Changing a nanobody against CTP pyrophosphohydrolase

The target is CTP pyrophosphohydrolase from Budviciaceae, possibly one domain of it: MKVVDVVAAIIEETHHKNSRILIAQRDTQSDLSGYWEFPGGKIEPNETPQQALCRELYEELGIDNIQVTDHIATSEIQQPERIIRLQAWRVTAYRGIIQLRCHSHFLWLSPEEVENYPLAPADIPLLQAYRKSLQPQ

The starting binder is this nanobody, numbered sequentially rather than by an antibody scheme: QLQLVESGGGLVQAGGSLRLSCTASGSAYQMGWFRQGPGKEREFVAVIRLSKDSTYYVDSVKGRFTISRDNAKNTLYLQMNSLKSEDTAVYYCAAVTLTELKPEEYWGKGTRVTVSS

Co-folded model of the target and the binder:
Amino acid sequence: MKVVDVVAAIIEETHHKNSRILIAQRDTQSDLSGYWEFPGGKIEPNETPQQALCRELYEELGIDNIQVTDHIATSEIQQPERIIRLQAWRVTAYRGIIQLRCHSHFLWLSPEEVENYPLAPADIPLLQAYRKSLQPQ
Amino acid sequence: QLQLVESGGGLVQAGGSLRLSCTASGSAYQMGWFRQGPGKEREFVAVIRLSKDSTYYVDSVKGRFTISRDNAKNTLYLQMNSLKSEDTAVYYCAAVTLTELKPEEYWGKGTRVTVSS
């Protein structure tokens, strides 16, 4: 069974106590279009997760100077031919204006508001882990 | 393993209505409908999160389709009104279960809907 390592960015919009995070809607020409997701993509050979995330966010959203701070959680979903391991990383800053290059829409939402959107299955537990990370320790 | 069985598809004229059903063998975190039109990839149609009864629809079906459930029958419904030829597709019931960081996705075999002009 092949394992595919993938990164996703939970991008925080602001310095406010109730920060909003970015979700993006899968393009209409892709399989399972209409699901929302945290943007990201496959880790290429010899890339760190942080390097992959910076490359993917530039390619997909046109943003750079990404400040990646911490790993939030890794979700696994088994597909017929492979296992997808999706790593969620916190992104606290970036440079540029978001330009959708692979997605049909994006939204800045509170974590509570994101619960009302159809996230791709692998992203669902990542949102839950993110919400837990915001609680006092 | 969760099993999903769809029914209710058929041939209908534009402007007509159909109700799709999906019977599940157990509970899930969320259930929904996807569709695959001729020569296209599968696309999201509607979802209901079972714990909150919250719903979400793709824009192209808002106001025309209604997703609902009957917990006693463990059945999900999609009421499709004002059908258009572009709604022609195989409709799939899908469910997601959560076990911490290992979500699982289950699919029915699909039910065909043909909308004639």

All the structures described here, like every gain or loss in binding, are computational estimates rather than measurements.

What happens when the binder takes the change Tyr29Leu in its first variable loop, CDR1? The mutant is predicted to bind much more weakly. Tyr29 rests against Ile124 on a target helix, and with leucine in its place no reliable complex is modelled. Leucine is also hydrophobic, so the contact may need the reach or flat face of the ring. The starting sequence remains the working design, on which changes are tried.

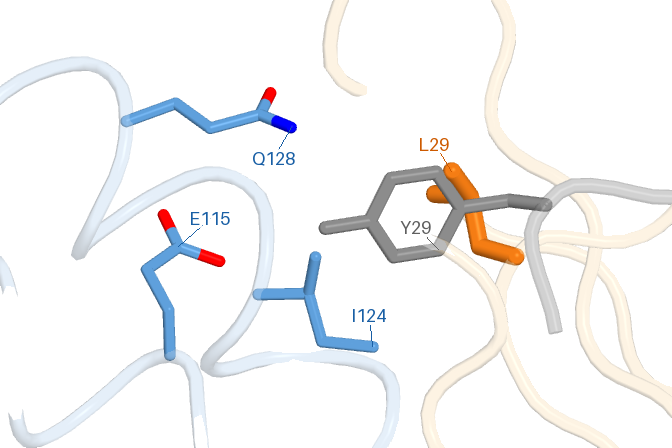
Tyr29Leu is shown with the old side chain in gray, the new one in orange, and target Glu115, Ile124 and Gln128 in blue. These views use one predicted model apiece and draw its polar contacts as dashes; the text counts only contacts that most of the models share.

How does Leu98Trp, in the binder's CDR3 loop, affect binding? It is predicted to be severely damaging and is dropped. Leu98 also leans on target Ile124, whereas the mutant has no dependable position on the target. A plausible reading is that the large indole ring cannot fit so close to the helix.

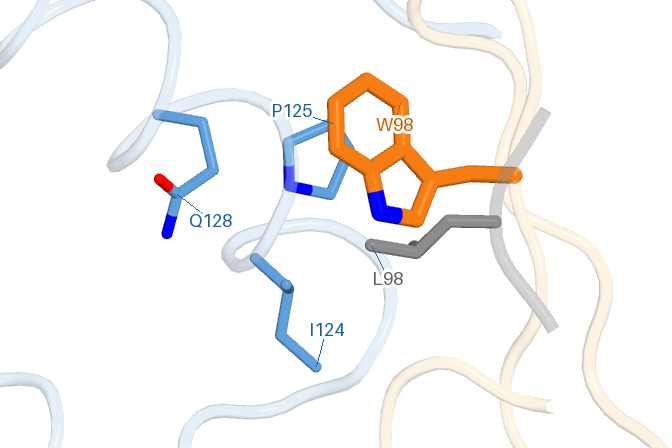
Leu98Trp is shown beside target Ile124, Pro125 and Gln128.

What follows from making Lys52Arg and Tyr56Thr together? The pair is expected to reduce affinity sharply. Binder Lys52 only grazes target Glu115, but Tyr56 hydrogen-bonds to target Trp36 and lies against Tyr117 and Pro118. The mutant's binding mode is uncertain. Threonine is probably too short to replace the tyrosine, although the effects of the two changes cannot be separated. Neither is kept.

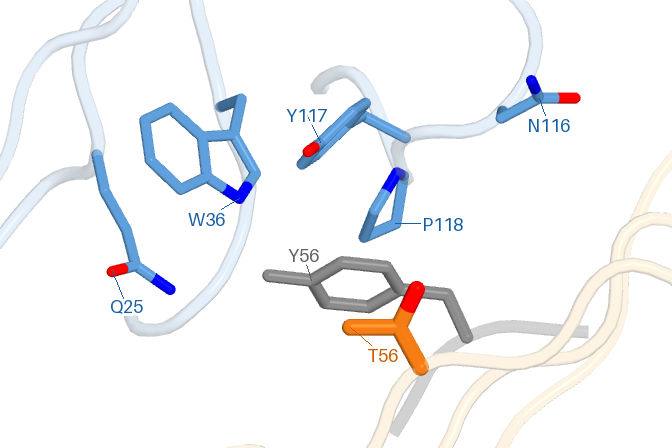
Tyr56Thr is shown with target residues including Trp36, Tyr117 and Pro118.

Does Leu101Phe help or hurt? It is predicted to be deleterious, so leucine stays. Binder Leu101 sits between Thr74 on a target strand and Pro125 on the target helix, while its backbone hydrogen-bonds to target Ser75 and Glu76. Phenylalanine keeps the Pro125 contact and the Glu76 bond, but trades Thr74 and Ser75 for target Ala73 and Ala129. The ring appears to seat differently, and its new contacts may not repay those it gives up.

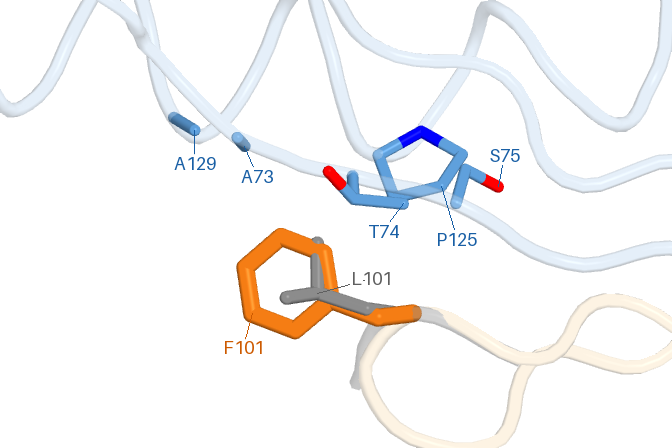
Leu101Phe is shown among target Ala73, Thr74, Ser75, Pro125 and Ala129.

How does a mutant with Arg49Met and Tyr56Leu fare? Much weaker binding is predicted, and both changes are discarded. Binder Arg49 forms a salt bridge with target Glu115 and hydrogen-bonds to the backbone of Glu115 and Tyr117; methionine merely rests on target Tyr117 and Pro118. Leu56 still reaches target Pro118 but loses Trp36 and Tyr117.

Elsewhere, binder Lys52 takes up a salt bridge to target Glu115 and binder Ser54 bonds to the backbone of target Asn116, while binder Glu41 and Arg42 lose contacts with the target loop at Ser30 and Asp31. Hydrophobic contact seems a poor substitute for the original polar bonds, though neither change can be blamed alone.

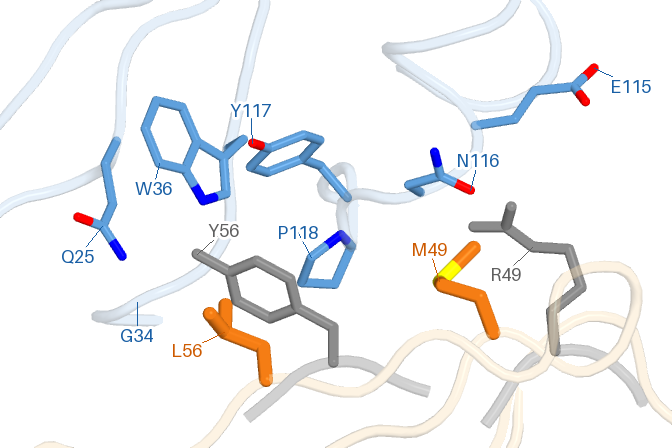
Arg49Met and Tyr56Leu are shown with target residues including Trp36, Glu115, Tyr117 and Pro118.

What is the effect of Pro103Trp with Glu105Met, both in CDR3? Together they are predicted to be highly deleterious. Both original residues touch target Pro121, and Pro103 also meets target Pro125. The mutant yields no convincing complex, perhaps because tryptophan crowds this part of the helix, though the methionine may contribute too. The working design is unchanged.

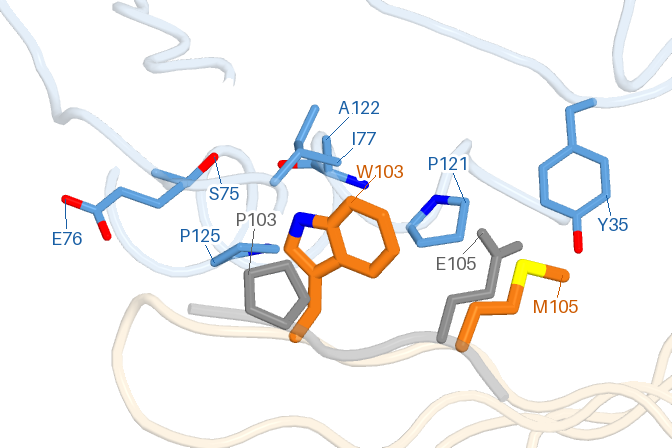
Pro103Trp and Glu105Met are shown with target residues including Tyr35, Glu76, Pro121 and Pro125.

What do Ser54Thr and Glu100Gly do in combination? They are predicted to be beneficial, and both enter the working design. Binder Ser54 hardly reaches target Asn116, whereas threonine, with its extra methyl group, settles against it. Binder position 100 only brushes target Pro125, as either glutamate or glycine. The gain could come from the added packing, from greater backbone freedom in CDR3, or from both.

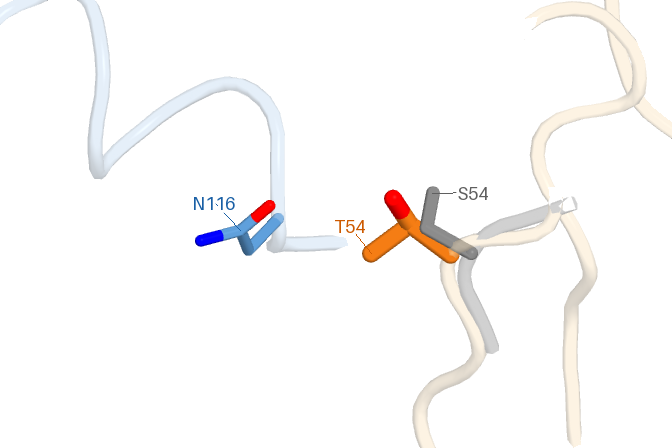
Ser54Thr is shown next to target Asn116.

How does this working design respond to Tyr29Arg? The change is expected to reduce affinity greatly and is not kept. In this background, binder Tyr29 hydrogen-bonds to target Glu115 as well as covering Ile124. Arginine could in principle pair with that glutamate, yet the mutant cannot be placed reliably. As with leucine, the missing aromatic ring is a likely cause.

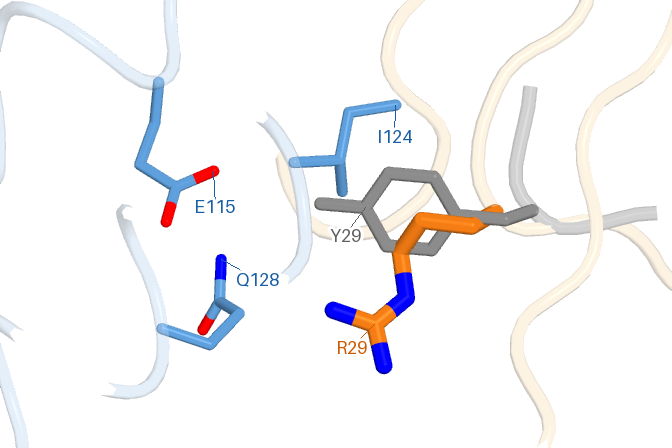
Tyr29Arg is shown near target Glu115, Ile124 and Gln128.

What does Glu105Met do on its own? This mutant is predicted to bind more weakly, so glutamate stays. Methionine preserves the contact with target Pro121 and adds one with target Tyr35, and binder Phe44 and Arg49 also gain packing. However, binder Arg42 loses its salt bridge to target Asp31 and its contact with Leu32. Those losses elsewhere may outweigh a change that looks attractive locally.

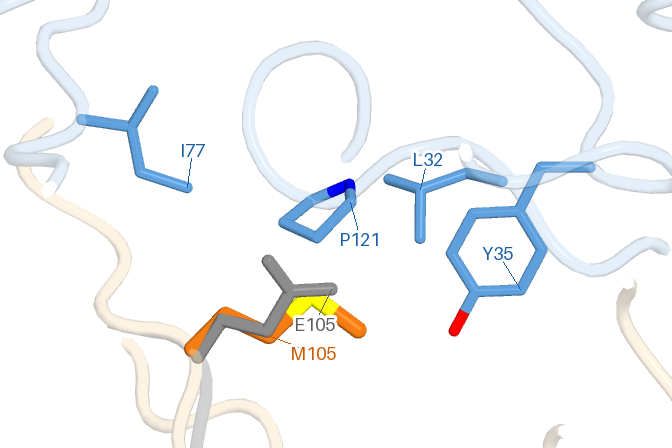
Glu105Met is shown with target Leu32, Tyr35, Ile77 and Pro121.

Which way does Arg49Gln move binding? It is predicted to be damaging and is set aside. Binder Arg49 holds target Glu115 through a salt bridge and a hydrogen bond to its backbone, while the shorter, uncharged glutamine scarcely reaches it. Binder Lys52 again picks up the salt bridge, as in the mutant containing Met49, but apparently cannot stand in fully for the arginine.

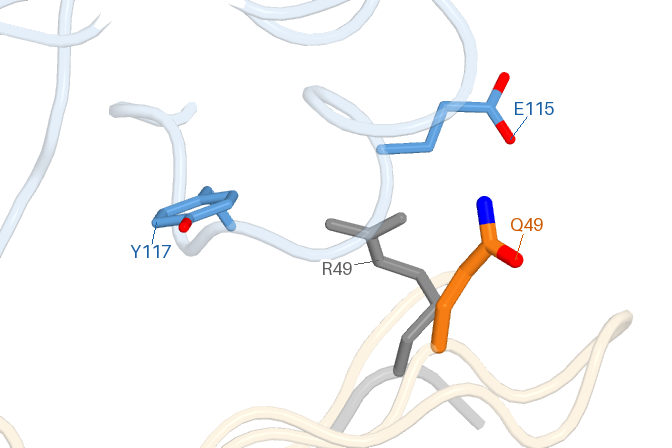
Arg49Gln is shown beside target Glu115 and Tyr117.

What comes of pairing Tyr29Phe with Thr54Gln? A large loss of affinity is predicted, and neither change is retained. Binder Tyr29 contacts target Glu115 and Ile124, and binder Thr54 meets target Asn116; the mutant has no trustworthy bound structure. Phenylalanine keeps the ring but lacks the hydroxyl, so the hydrogen bond to Glu115 may matter. The longer side chain at position 54 could equally be responsible.

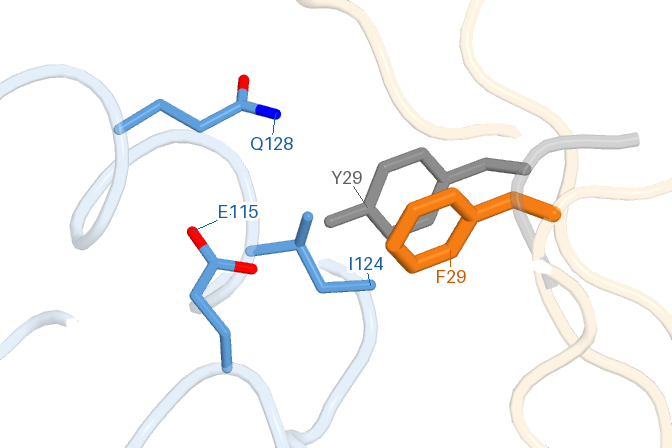
Tyr29Phe is shown with target Glu115, Ile124 and Gln128.

How does Val96Phe, near the start of CDR3, turn out? It is predicted to be strongly deleterious, and valine is retained. Binder Val96 lies directly against target Pro121, and no well-defined complex emerges with phenylalanine. Where a small branched side chain already reaches the target, a ring probably holds the two surfaces apart.

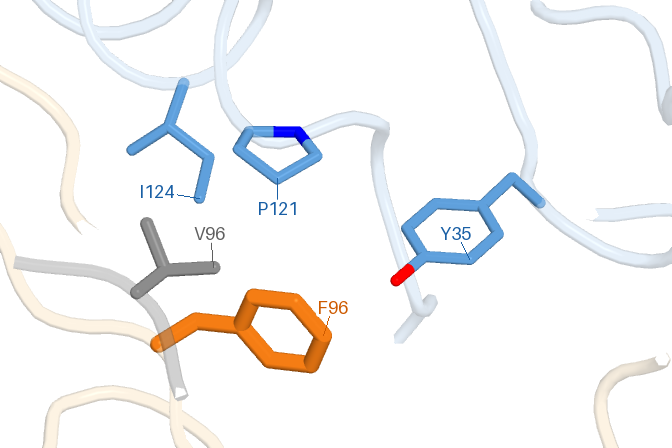
Val96Phe is shown near target Tyr35, Pro121 and Ile124.

What is the result of Pro103Ala? The mutant is predicted to bind more tightly and becomes the working design. Binder Pro103 touches target Ile77, Pro121 and Pro125. Of these, alanine keeps only Pro121, but it gains a backbone-to-backbone hydrogen bond with target Glu76. Proline has no backbone NH to donate, so replacing it plausibly lets CDR3 pair better with the target strand. Binder Glu105 also gains a hydrogen bond to target Tyr35, while binder Val47 and Leu101 lose touch with target Pro118 and Thr74, respectively.

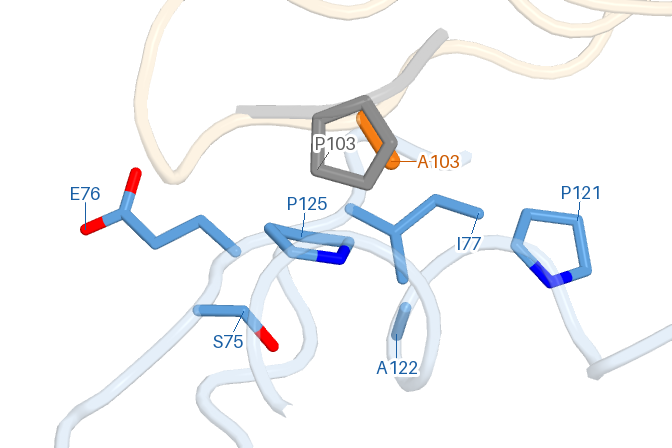
Pro103Ala is shown with target residues including Glu76, Ile77, Pro121 and Pro125.

What happens with Thr54Arg and Leu98Pro together? The combination is predicted to be very damaging and is dropped. Binder Thr54 now only skims target Asn116, while Leu98 still presses on target Ile124. The mutant's placement is too uncertain to read contacts from. Proline would both remove the leucine's reach and constrain the CDR3 backbone, making it the likelier cause, but the arginine is not ruled out.

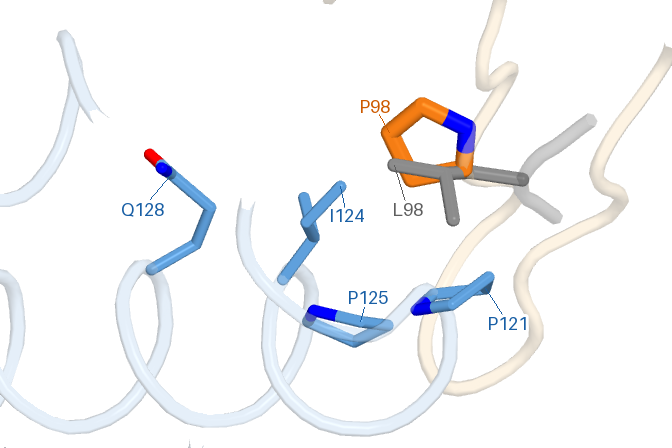
Leu98Pro is shown beside target Pro121, Ile124, Pro125 and Gln128.

How do the neighboring changes Gly100Asn and Leu101Glu affect the binder? They are expected to reduce affinity substantially, and neither is carried forward. Binder Leu101 nestles against target Ala73 and Pro125 and pairs its backbone with Glu76, whereas glutamate only grazes target Ser75 and Pro125. Asn100 loses even glycine's faint contact with target Pro125, although binder Val47 regains target Pro118. A charge is probably unwelcome in the leucine's largely nonpolar site, with the asparagine's share unknown.

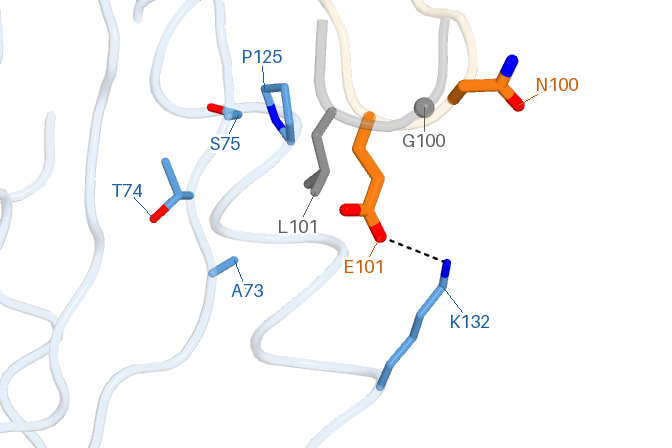
Gly100Asn and Leu101Glu are shown with target Ala73, Thr74, Ser75, Pro125 and Lys132.

What about Gly100Gln alone? Weaker binding is predicted, so glycine stays. Glutamine makes only glancing contact with target Pro125 and Gln128, little more than glycine does. Binder Glu105 loses its hydrogen bond to target Tyr35 and meets Ile77, while binder Val47 and Ala103 gain contacts with target Pro118 and Gln78, respectively. These mixed shifts do not clearly explain the result; the loop may simply favor glycine's flexibility.

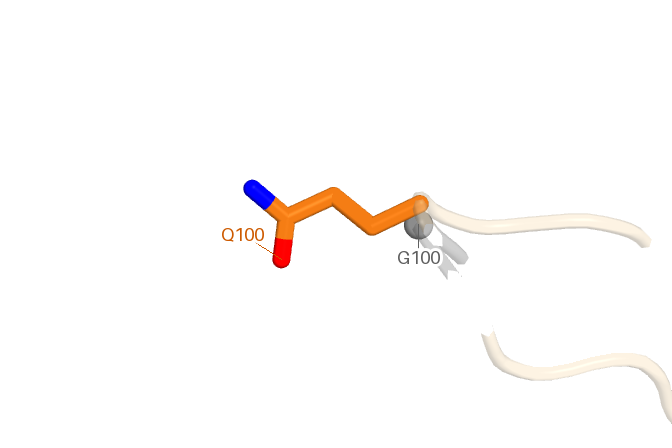
Gly100Gln is shown with no target residue near enough to be drawn.

How does Ala103Phe compare with the working design? It is predicted to be severely deleterious, and alanine is kept. Binder Ala103 touches target Pro121 while its backbone bonds to target Glu76, and the mutant gives no credible binding mode. Together with the earlier mutant containing Trp103, this suggests there is little room between the target's strand and helix.

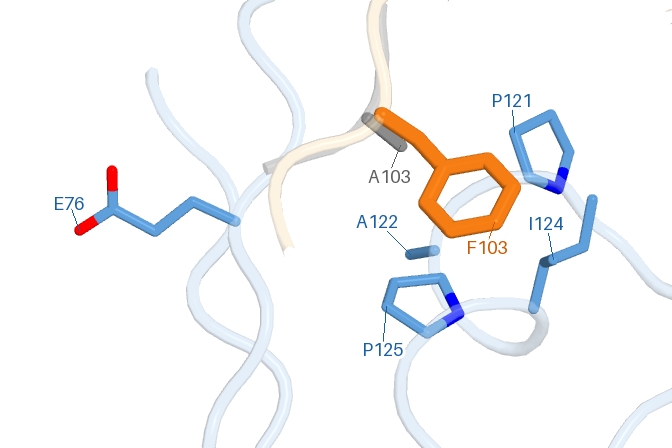
Ala103Phe, laid onto the earlier design's pose, is shown with target Glu76, Pro121, Ala122, Ile124 and Pro125.

What does Gln30Arg do in CDR1? It is predicted to be advantageous and joins the working design. Binder Gln30 makes only faint contact with target Tyr35, Leu119 and Ile124. Arginine hydrogen-bonds to Tyr35 and to the backbone of Leu119, presumably because its longer side chain brings donor groups within reach. Binder Leu98 and Leu101 also gain packing on target Pro125 and Thr74, respectively, although binder Arg49 loses its bond to the backbone of target Glu115.

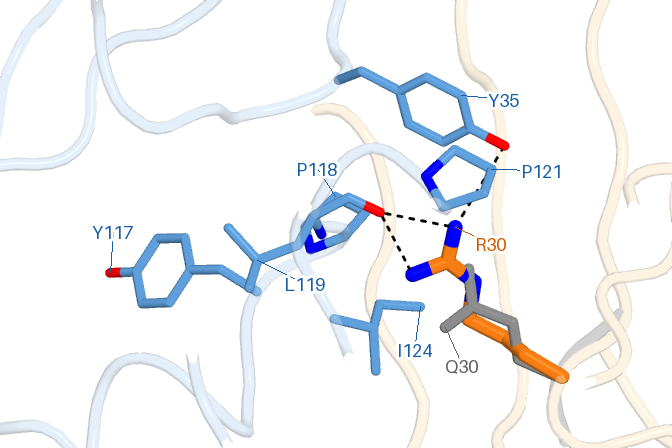
Gln30Arg is shown with target residues including Tyr35, Leu119 and Ile124.

The best design overall carries Gln30Arg, Ser54Thr, Glu100Gly and Pro103Ala, and is predicted to bind much more tightly than the starting nanobody, with a confidently modelled interface. Its sequence is: QLQLVESGGGLVQAGGSLRLSCTASGSAYRMGWFRQGPGKEREFVAVIRLSKDTTYYVDSVKGRFTISRDNAKNTLYLQMNSLKSEDTAVYYCAAVTLTGLKAEEYWGKGTRVTVSS

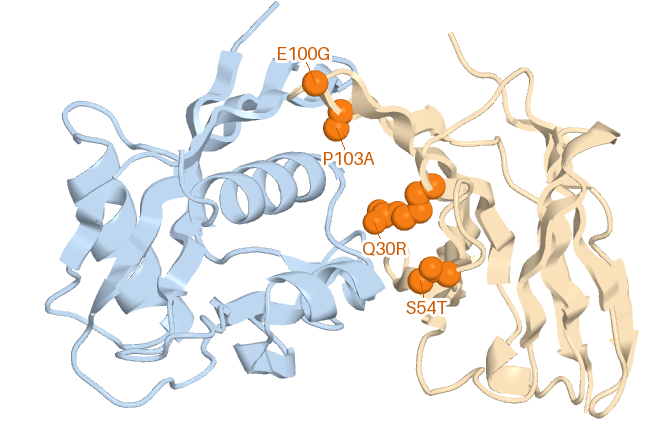
The whole final complex is shown with the target in pale blue, the binder in pale orange, and side chains that differ from the start as orange spheres.

What, then, does this target want from a binder? The predictions favor closely fitted, mostly nonpolar side chains along the target helix bearing Pro121, Ile124 and Pro125: tyrosine at binder position 29, valine at 96, and leucine at 98 and 101. They favor alanine at 103, whose backbone joins that of Leu101 in pairing with target Glu76, and glycine at 100.

Around this core they favor polar partners: binder Arg30 for target Tyr35 and the Leu119 backbone, binder Glu105 for target Tyr35, and binder Arg49 for target Glu115. Binder Tyr56 covers target Tyr117 and Pro118, though it is only ever changed alongside another residue. Binder Phe34, Glu41, Arg42, Phe44 and Trp107 meet the target stretch from Ser30 to Tyr35, and alternatives there are untested. The predictions argue against aromatic bulk at binder positions 96, 98, 101 and 103, and against replacing Tyr29 or Arg49. Less certainly, since the evidence comes from paired changes, they also argue against proline at 98 and a negative charge at 101.